Side-chain changes in a helical minibinder against UPF0102 protein D0544_09950

The starting design was a 63-residue minibinder that laid two helices against UPF0102 protein D0544_09950 from Pseudomonadota, possibly a single domain of that protein.

Target sequence: MRWILKQKFNRGQLAENQALSFLQRQGLHLLTRNYAWRGGELDLVMETEGTIVFVEVRQRTSACYGTAQESLSSHKRQRLIQCAQHYLQTQQLCHKPCRFDVLAANGKPRSGQFDFDWIQNAITL

Starting design: RERIIRILEFLQQILEELNRRVREIYRRAGGGPSPADRRELEAYFEAQEIVLRMQYILVELLQ

Co-folded model of the target and the binder:
């Protein structure tokens, strides 16, 4: 499966793998990864203390074209919210509180590890 | 190049198993792992760190 392997081994996937390990160390439970629906994608869907946490993993680089602009875009925000609502409905989790967090990977990793800034409730519903 | 990709495949399989073991401890413990669970978790977290470091190094070699 060359296409799957090629997709799995880019720097974005490495940051997501490390983000998952970081959040697990914080006690969050993984529910699913890379959930996609109608043009929205949820990087990590996690749970802590009965709250569903949708996590967006981002790399901060010197070339941040569109990244800050996209995080402020009402179009992207709307797609993420709709995707999250679809996940909650499909999994029968609409009764649970939820939030959106951002995990920002800073610069190039030292010793192969990213430094993460964890921004809880980064996207208001 | 092909050898590196095969090693990355193996490392990804190890990482996925470690993730599964962490999820299982949290699932069985509810919201509060015991001291024994926390020792087991720390071992898995240390193994994850090693695997993640190796993945980074190998992906850099593919660049």
């Amino acid at each position: 499966m060359r296409w799957i392997l090629k997709q799995k081994f880019n720097r974005g996937q490495l940051a997501e793998n490390q983000a998952l390990s970081f959040l697990q160390r914080q006690g969050l439970h993984l529910l699913t990864r890379n959930y996609a629906w109608r043009g929205g994608e949820l990087d990590l869907v996690m749970e802590t203390e009965g709250t569903i946490v949708f996590v967006e993993v981002r790399q901060r680089t010197s070339a941040c074209y569109g990244t800050a602009q996209e995080s402020l875009s009402s179009h992207k925000r709307q797609r993420l919210i709709q995707c999250a609502q679809h996940y909650l409905q499909t999994q029968q989790l609409c009764h649970k509180p939820c939030r959106f967090d951002v995990l920002a990977a800073n610069g190039k990793p030292r010793s192969g590890q990213f430094d993460f800034d964890w921004i809880q409730n980064a996207i208001t519903l | 190049r092909e050898r590196i990709i095969r090693i990355l495949e193996f490392l990804q399989q190890i990482l996925e198993e470690l993730n599964r073991r962490v999820r299982e401890i949290y699932r069985r413990a509810g919201g509060g792992p015991s001291p024994a669970d926390r020792r087991e978790l720390e071992a898995y977290f240390e193994a994850q760190e090693i695997v993640l470091r190796m993945q980074y190094i190998l992906v850099e070699l593919l660049q």

Both binder helices ran along the target helix that carries N17, S21, Q24 and R25. At one end of the site, binder L8 and V59 lay against target F9, and at the other, binder Y26 reached target G27 and H29. All structures were computed rather than measured, and each effect reflects how a prediction rated the interface. Every mutant was made from the best design so far, the parent, and compared with it.

The first mutant combined I5Y and E17A in helix 1. I5 had rested against target L5, while E17 had no lasting contact. Predicted binding was stronger, and this mutant became the parent. Y5 kept target L5 and also reached K6, whereas A17 stayed out of the interface. The larger aromatic side chain may have covered more of the target's N-terminal segment, but neither change was tested alone.

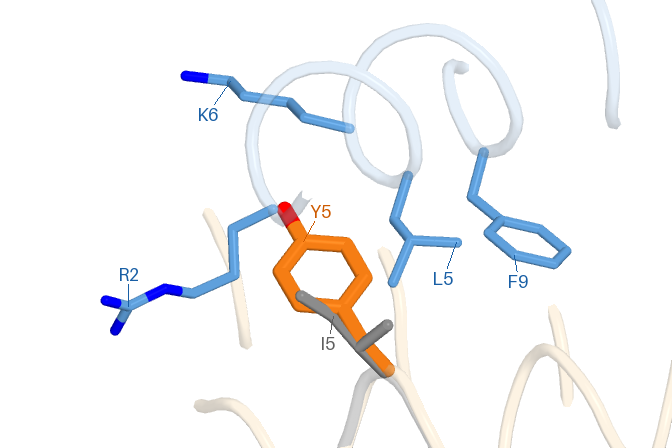
I5Y near target R2, L5, K6 and F9, with the old side chain gray, the new one orange and target residues blue. These views use one predicted model apiece and draw its polar contacts as dashes; only those that persist from model to model count as bonds in the text.

Next came E9D with E42R. E9 had formed a salt bridge with target K8, and E42 one with target R25. The pair was predicted to be tolerated, with no gain, so the parent stayed. Neither new residue held a contact, and binder Y5 left target L5, while binder Y56 gained a hydrogen bond to the backbone of target P109. The salt bridges seem to have contributed little, as is common for solvent-exposed ion pairs.

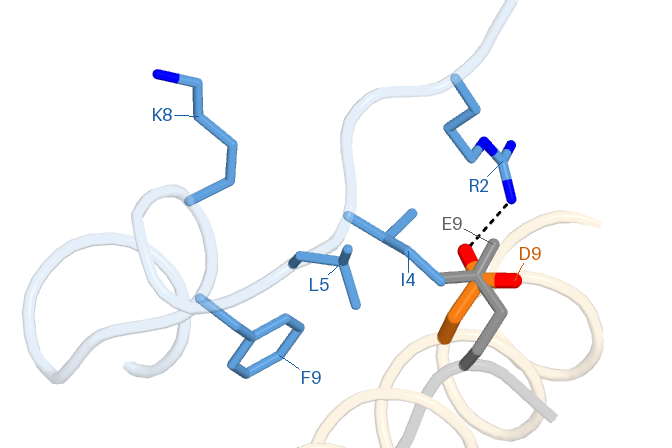
E9D beside target L5, K8 and F9.

Q48E altered a helix 2 glutamine that hydrogen-bonded to target S21 and Q24. The modelled interface improved, and the change was carried forward. E48 kept only the bond to S21, but binder N19 now bonded to target Q24 and lay against L20, and binder R23 shifted its packing from target L30 to H29. A carboxylate is a good acceptor for a serine hydroxyl, and the new contacts from helix 1 may also have helped.

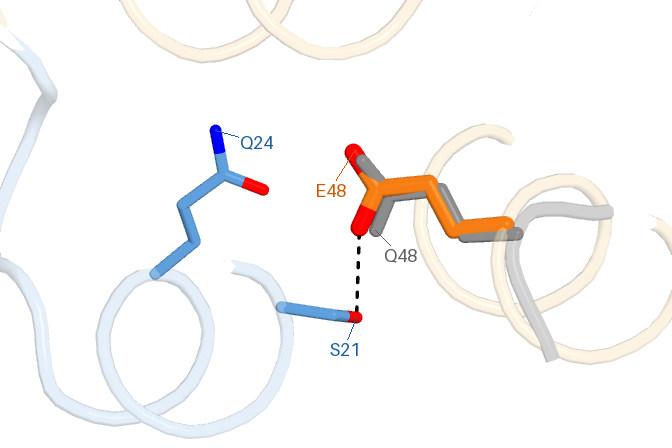
Q48E with target S21 and Q24.

E49D shortened an acid that had hydrogen-bonded to target Q113. Predicted binding was essentially unchanged, and the change was not kept. D49 formed a salt bridge with target R25 instead, while binder R27 paired with target E47 and binder Y56 bonded to the backbone of target P109. These polar contacts apparently just made up for the one lost.

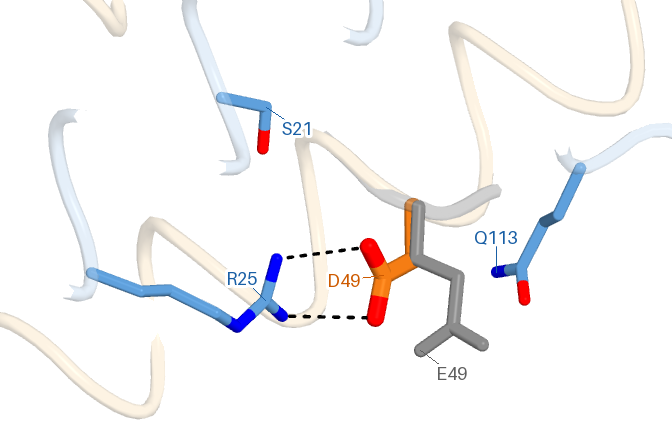
E49D among target S21, R25 and Q113.

E42D shortened the acid paired with target R25. This was predicted to be tolerated, and the parent remained. D42 had no lasting contact, and the same new interactions of binder R27 and Y56 appeared. Neither arginine nor aspartate had carried an evident cost here, suggesting that the E42 salt bridge was dispensable.

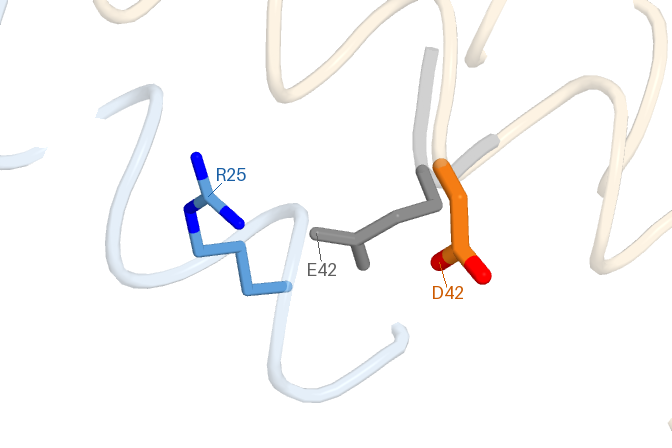
E42D opposite target R25.

N19D and Y26W were made together in helix 1. N19 had touched target L20 and bonded to Q24, while Y26 bonded to the Q24 backbone and lay across target G27, L28 and H29. The pair was predicted to be severely damaging and was dropped. The binder could no longer be placed reliably, leaving no contacts to interpret. Aspartate lacks asparagine's hydrogen-bond donor, and tryptophan is bulkier than tyrosine and has no hydroxyl, so either could have been responsible.

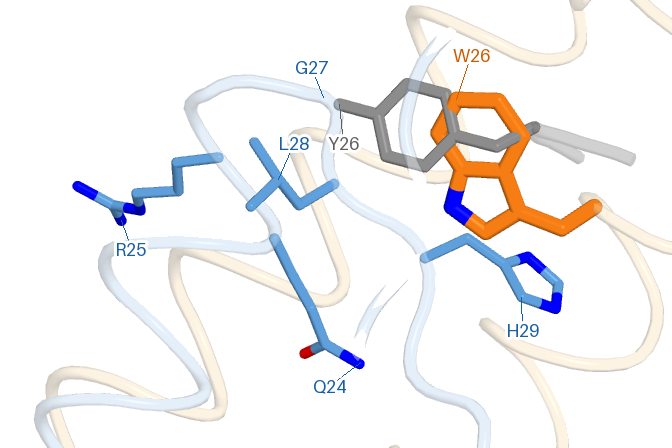
Y26W by target Q24, G27, L28 and H29.

Q55H replaced a helix 2 glutamine that hydrogen-bonded to target N17. Predicted binding was far weaker, so the parent was kept. H55 leaned on target Q13 and L14 without bonding to N17, and binder V59 lost its hold on target F9 and L14. The rigid ring probably could not stand in for the flexible amide, and it seems to have disturbed the neighbouring hydrophobic packing too.

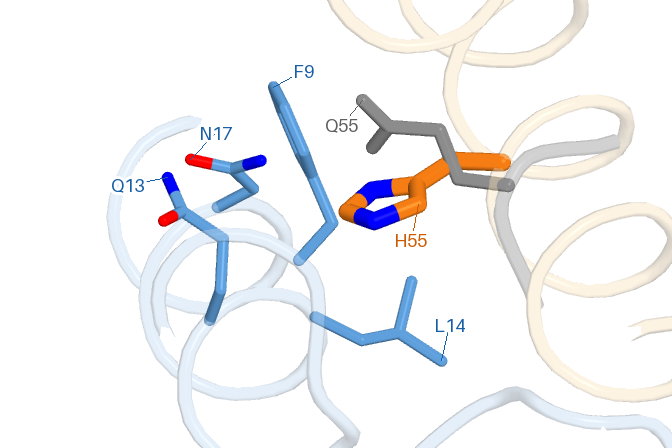
Q55H among target F9, Q13, L14 and N17.

Another mutant paired V22I with F45L. V22 had sat against target Q24, and F45 against Q24 and R25. It was predicted to bind more weakly and was set aside. Both replacements kept those partners, and binder E48 and Q55 gained contacts with target Q24 and L14, respectively. However, binder N19 came off target L20, and binder R23 lost target H29 and its bond to the L30 backbone. Reshaping the side chains around Q24 may have displaced helix 1, though the two changes were not separated.

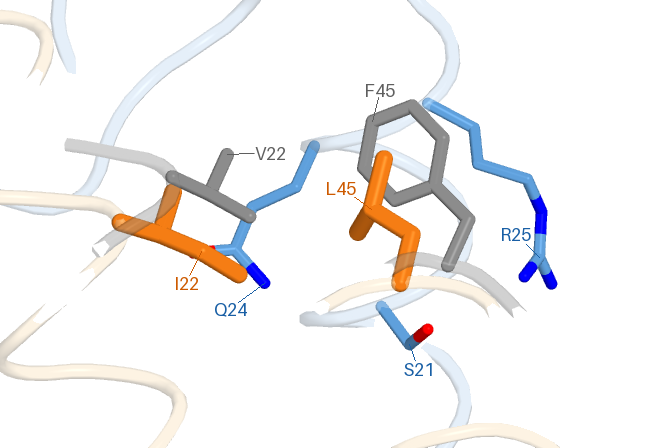
F45L and V22I around target S21, Q24 and R25.

E9Q and Q12M followed. E9 only grazed target L5 and F9 in this parent, while Q12 lay against F9 and hydrogen-bonded to N17. The modelled interface neither improved nor deteriorated, and neither change was adopted. Q9 settled against target L5 and F9, and M12 against F9 and N17. Extra packing plausibly offset the lost hydrogen bond.

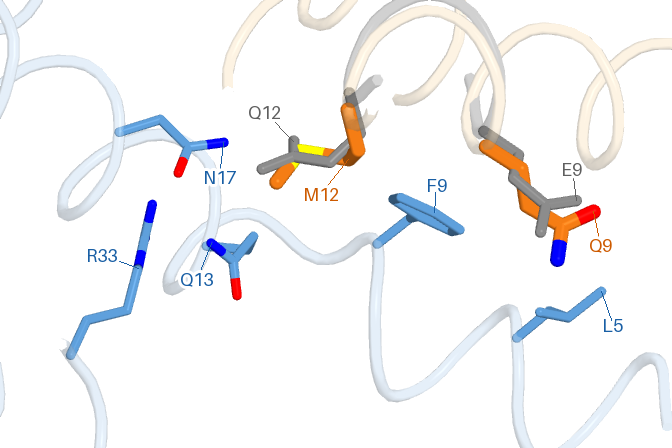
Q12M and E9Q near target L5, F9, Q13 and N17.

E2D was then combined with L52E. E2 had no persistent partner, whereas L52 lay over target N17 and Q18. Predicted binding was weaker, and the parent stood. D2 merely brushed target R2, and E52 kept Q18 and bonded to S21 but left N17. Among other shifts, binder R27 lost target H29 and binder E42 lost target R25. L52E was the likelier cause, since a charge in the middle of the interface is costly to strip of water.

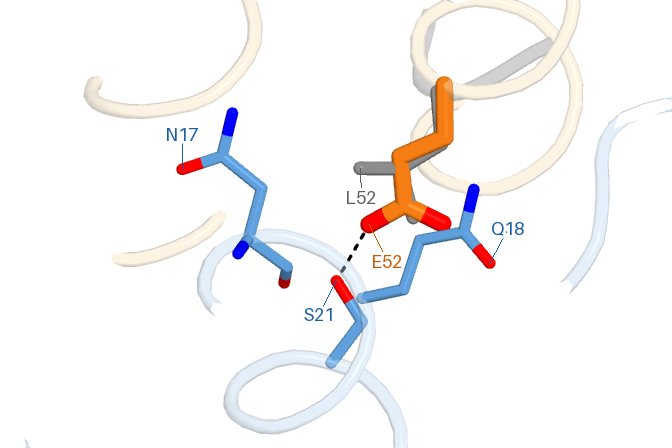
L52E over target N17, Q18 and S21.

E2D was also made alone, at a position that had no lasting contact. It was predicted to be tolerated, without benefit, and was not retained. D2 likewise stayed clear of the target. This pointed to L52E as the source of the preceding loss, and suggested that leucine suits that site even though its neighbours on the target are polar.

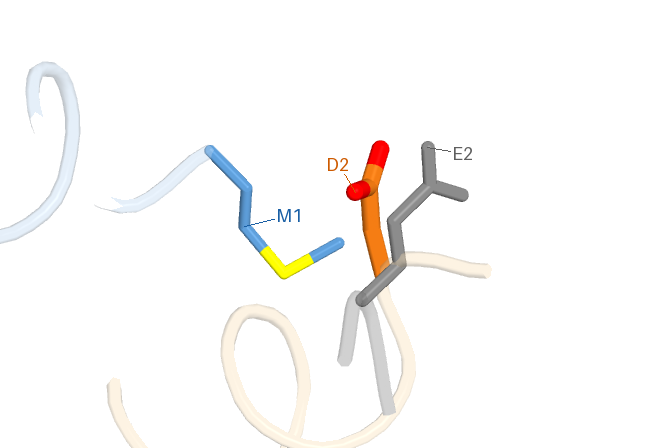
E2D near target M1.

L15R exchanged a helix 1 leucine that rested on target N17. The mutant was predicted to bind far more weakly and was discarded. No dependable binding pose emerged. A long, charged side chain was probably hard to accommodate where the leucine had fitted against the target helix.

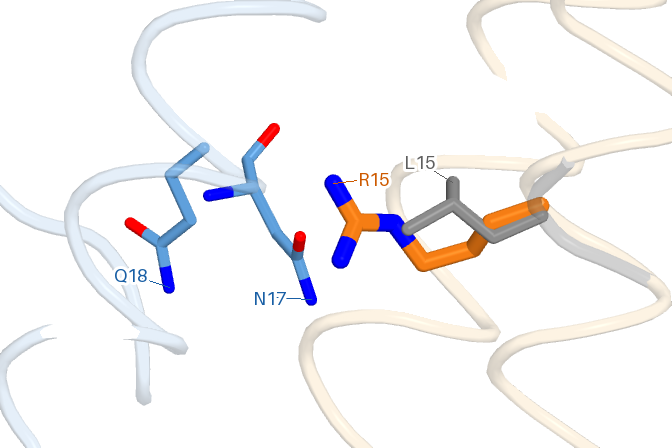
L15R laid onto the parent's pose, with target N17 and Q18.

L15F was tried with N19T. L15 had contacted target N17, and N19 had touched L20 and bonded to Q24. Predicted binding stayed about level, so the parent was unchanged. F15 covered target N17 and L20, while T19 touched L20 and Q24 and bonded to Q24 through backbone. Binder R53 gained a bond to the backbone of target S111, but binder R23 and R27 lost target H29, and binder Y26 lost target L28. Position 15 evidently had room for a larger nonpolar residue, so arginine's problem was more likely its charge than its bulk.

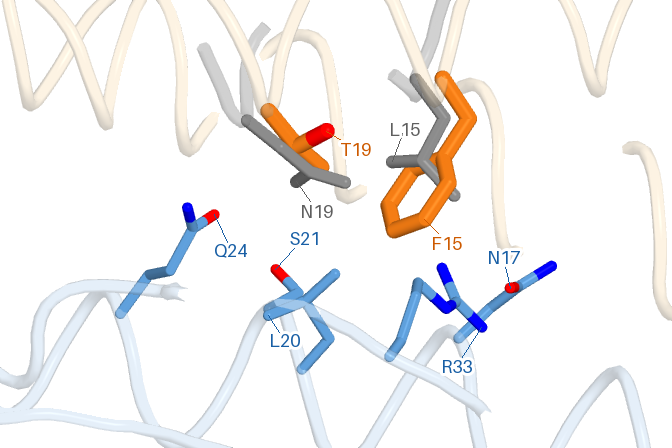
N19T and L15F along target N17, L20, S21 and Q24.

E9D was next paired with V59L. E9 had only skimmed target L5 and F9, while V59, near the end of helix 2, sat against F9 and L14. The pair was predicted to be advantageous and gave the new parent. L59 kept F9 and L14 and extended to target N10 and R11, whereas D9 only grazed K6. Binder Q55 gained target F9 as binder Q12 lost it, and binder Y5 moved from target L5 and K6 to K8. The longer leucine probably filled this corner better, although V59L was never made alone.

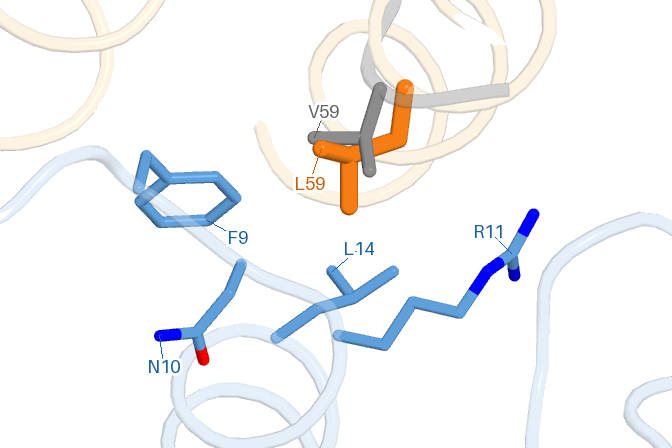
V59L against target F9, N10, R11 and L14.

F45I and Q55N both fell in helix 2. F45 had covered target Q24 and R25, and Q55 had touched F9 and bonded to N17. Predicted binding was much weaker, and both changes were left behind. The prediction gave no trustworthy placement of the binder. Asparagine may have been too short to reach N17, and isoleucine lacks phenylalanine's flat face. Both fit the earlier losses involving these positions, but the blame could not be divided.

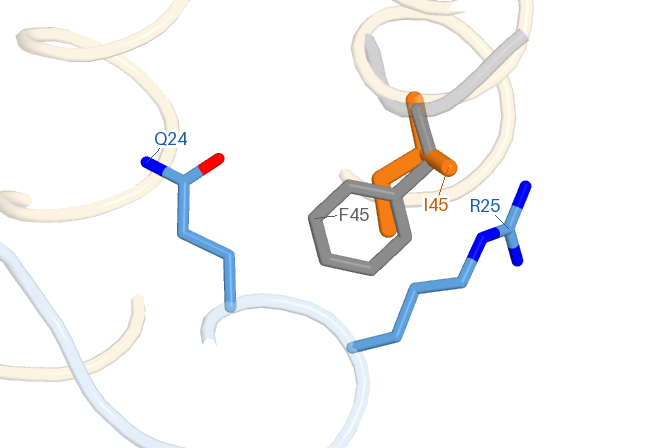
F45I laid onto the parent's pose, beside target Q24 and R25.

Y26F removed the hydroxyl from the tyrosine that bonded to the backbone of target Q24 and lay across G27, L28 and H29. The modelled interface deteriorated, and the tyrosine was kept. F26 touched only H29, while binder N19 lost target L20 and binder R23 and R27 lost target H29. The hydroxyl seems to have held the ring, and with it this end of helix 1, in position.

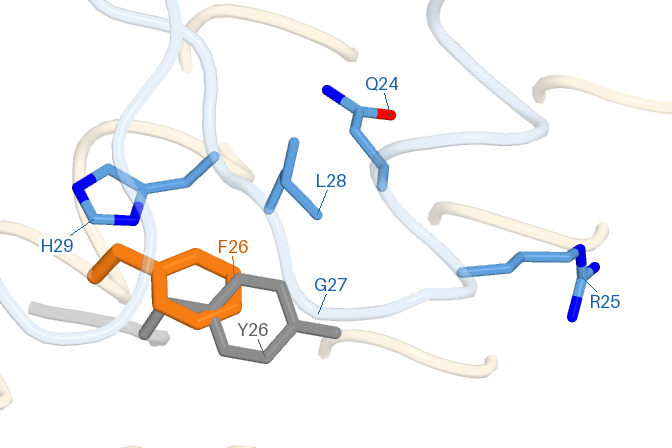
Y26F with target Q24, G27, L28 and H29.

E2R and D9T replaced two acids early in helix 1. In this parent, E2 formed a salt bridge with target K8, and D9 just brushed K6. Predicted binding hardly moved, and the parent stayed. Neither R2 nor T9 of the binder held a contact, again suggesting that ion pairs at this edge counted for little.

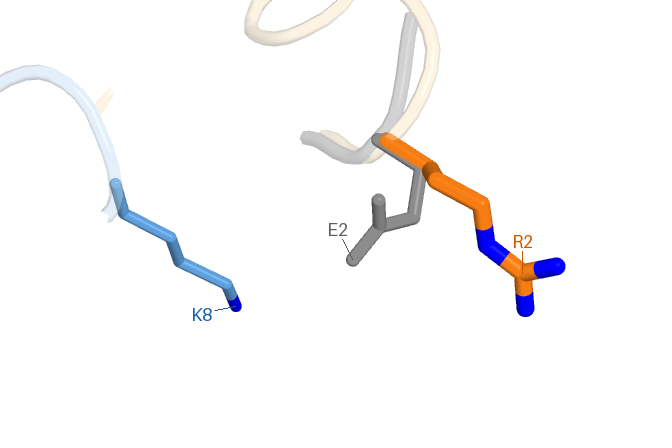
E2R opposite target K8.

Y26R put a flexible, charged side chain in place of the ring that spanned target G27, L28 and H29 and bonded to the Q24 backbone. It was predicted to be damaging and was not adopted. R26 preserved that bond and the contacts with G27 and H29, but not L28. Binder R23 moved from target H29 to L30, binder R27 lost target H29, and binder N19 lost target L20. Together with Y26F, this suggested that the site needs both the ring and the hydrogen-bond donor.

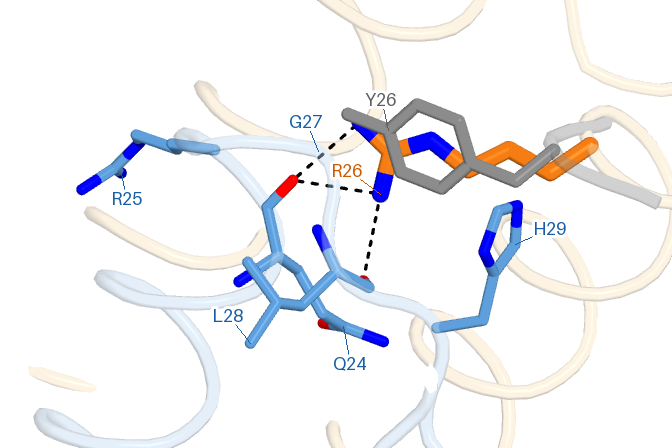
Y26R with target Q24, G27, L28 and H29.

The best design carried I5Y, E9D, E17A, Q48E and V59L. It had a confidently modelled interface and was predicted to bind far more tightly than the starting design.

Final design: RERIYRILDFLQQILEALNRRVREIYRRAGGGPSPADRRELEAYFEAEEIVLRMQYILLELLQ

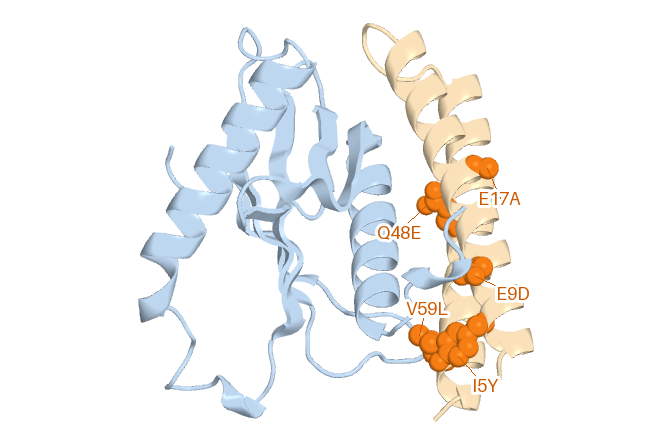
The whole final complex, with the target pale blue, the binder pale orange and side chains that differ from the start as orange spheres.

For this target, the predictions favored nonpolar cover along the target helix, with a few well-placed polar groups. Around target N17, they favored glutamine at binder position 55, leucine at 52, and leucine or possibly phenylalanine at 15. Near target S21, glutamate at 48 outdid glutamine, and tyrosine at 26 best suited target Q24 through H29. Evidence from paired changes also supported leucine at 59 against target F9 and L14, tyrosine at 5, and keeping V22 and F45 around target Q24. Binder positions 2, 9, 42 and 49 were permissive among the residues tried, and their salt bridges seemed to add little. The predictions argued against arginine at 15, glutamate at 52, and replacing either Q55 or Y26.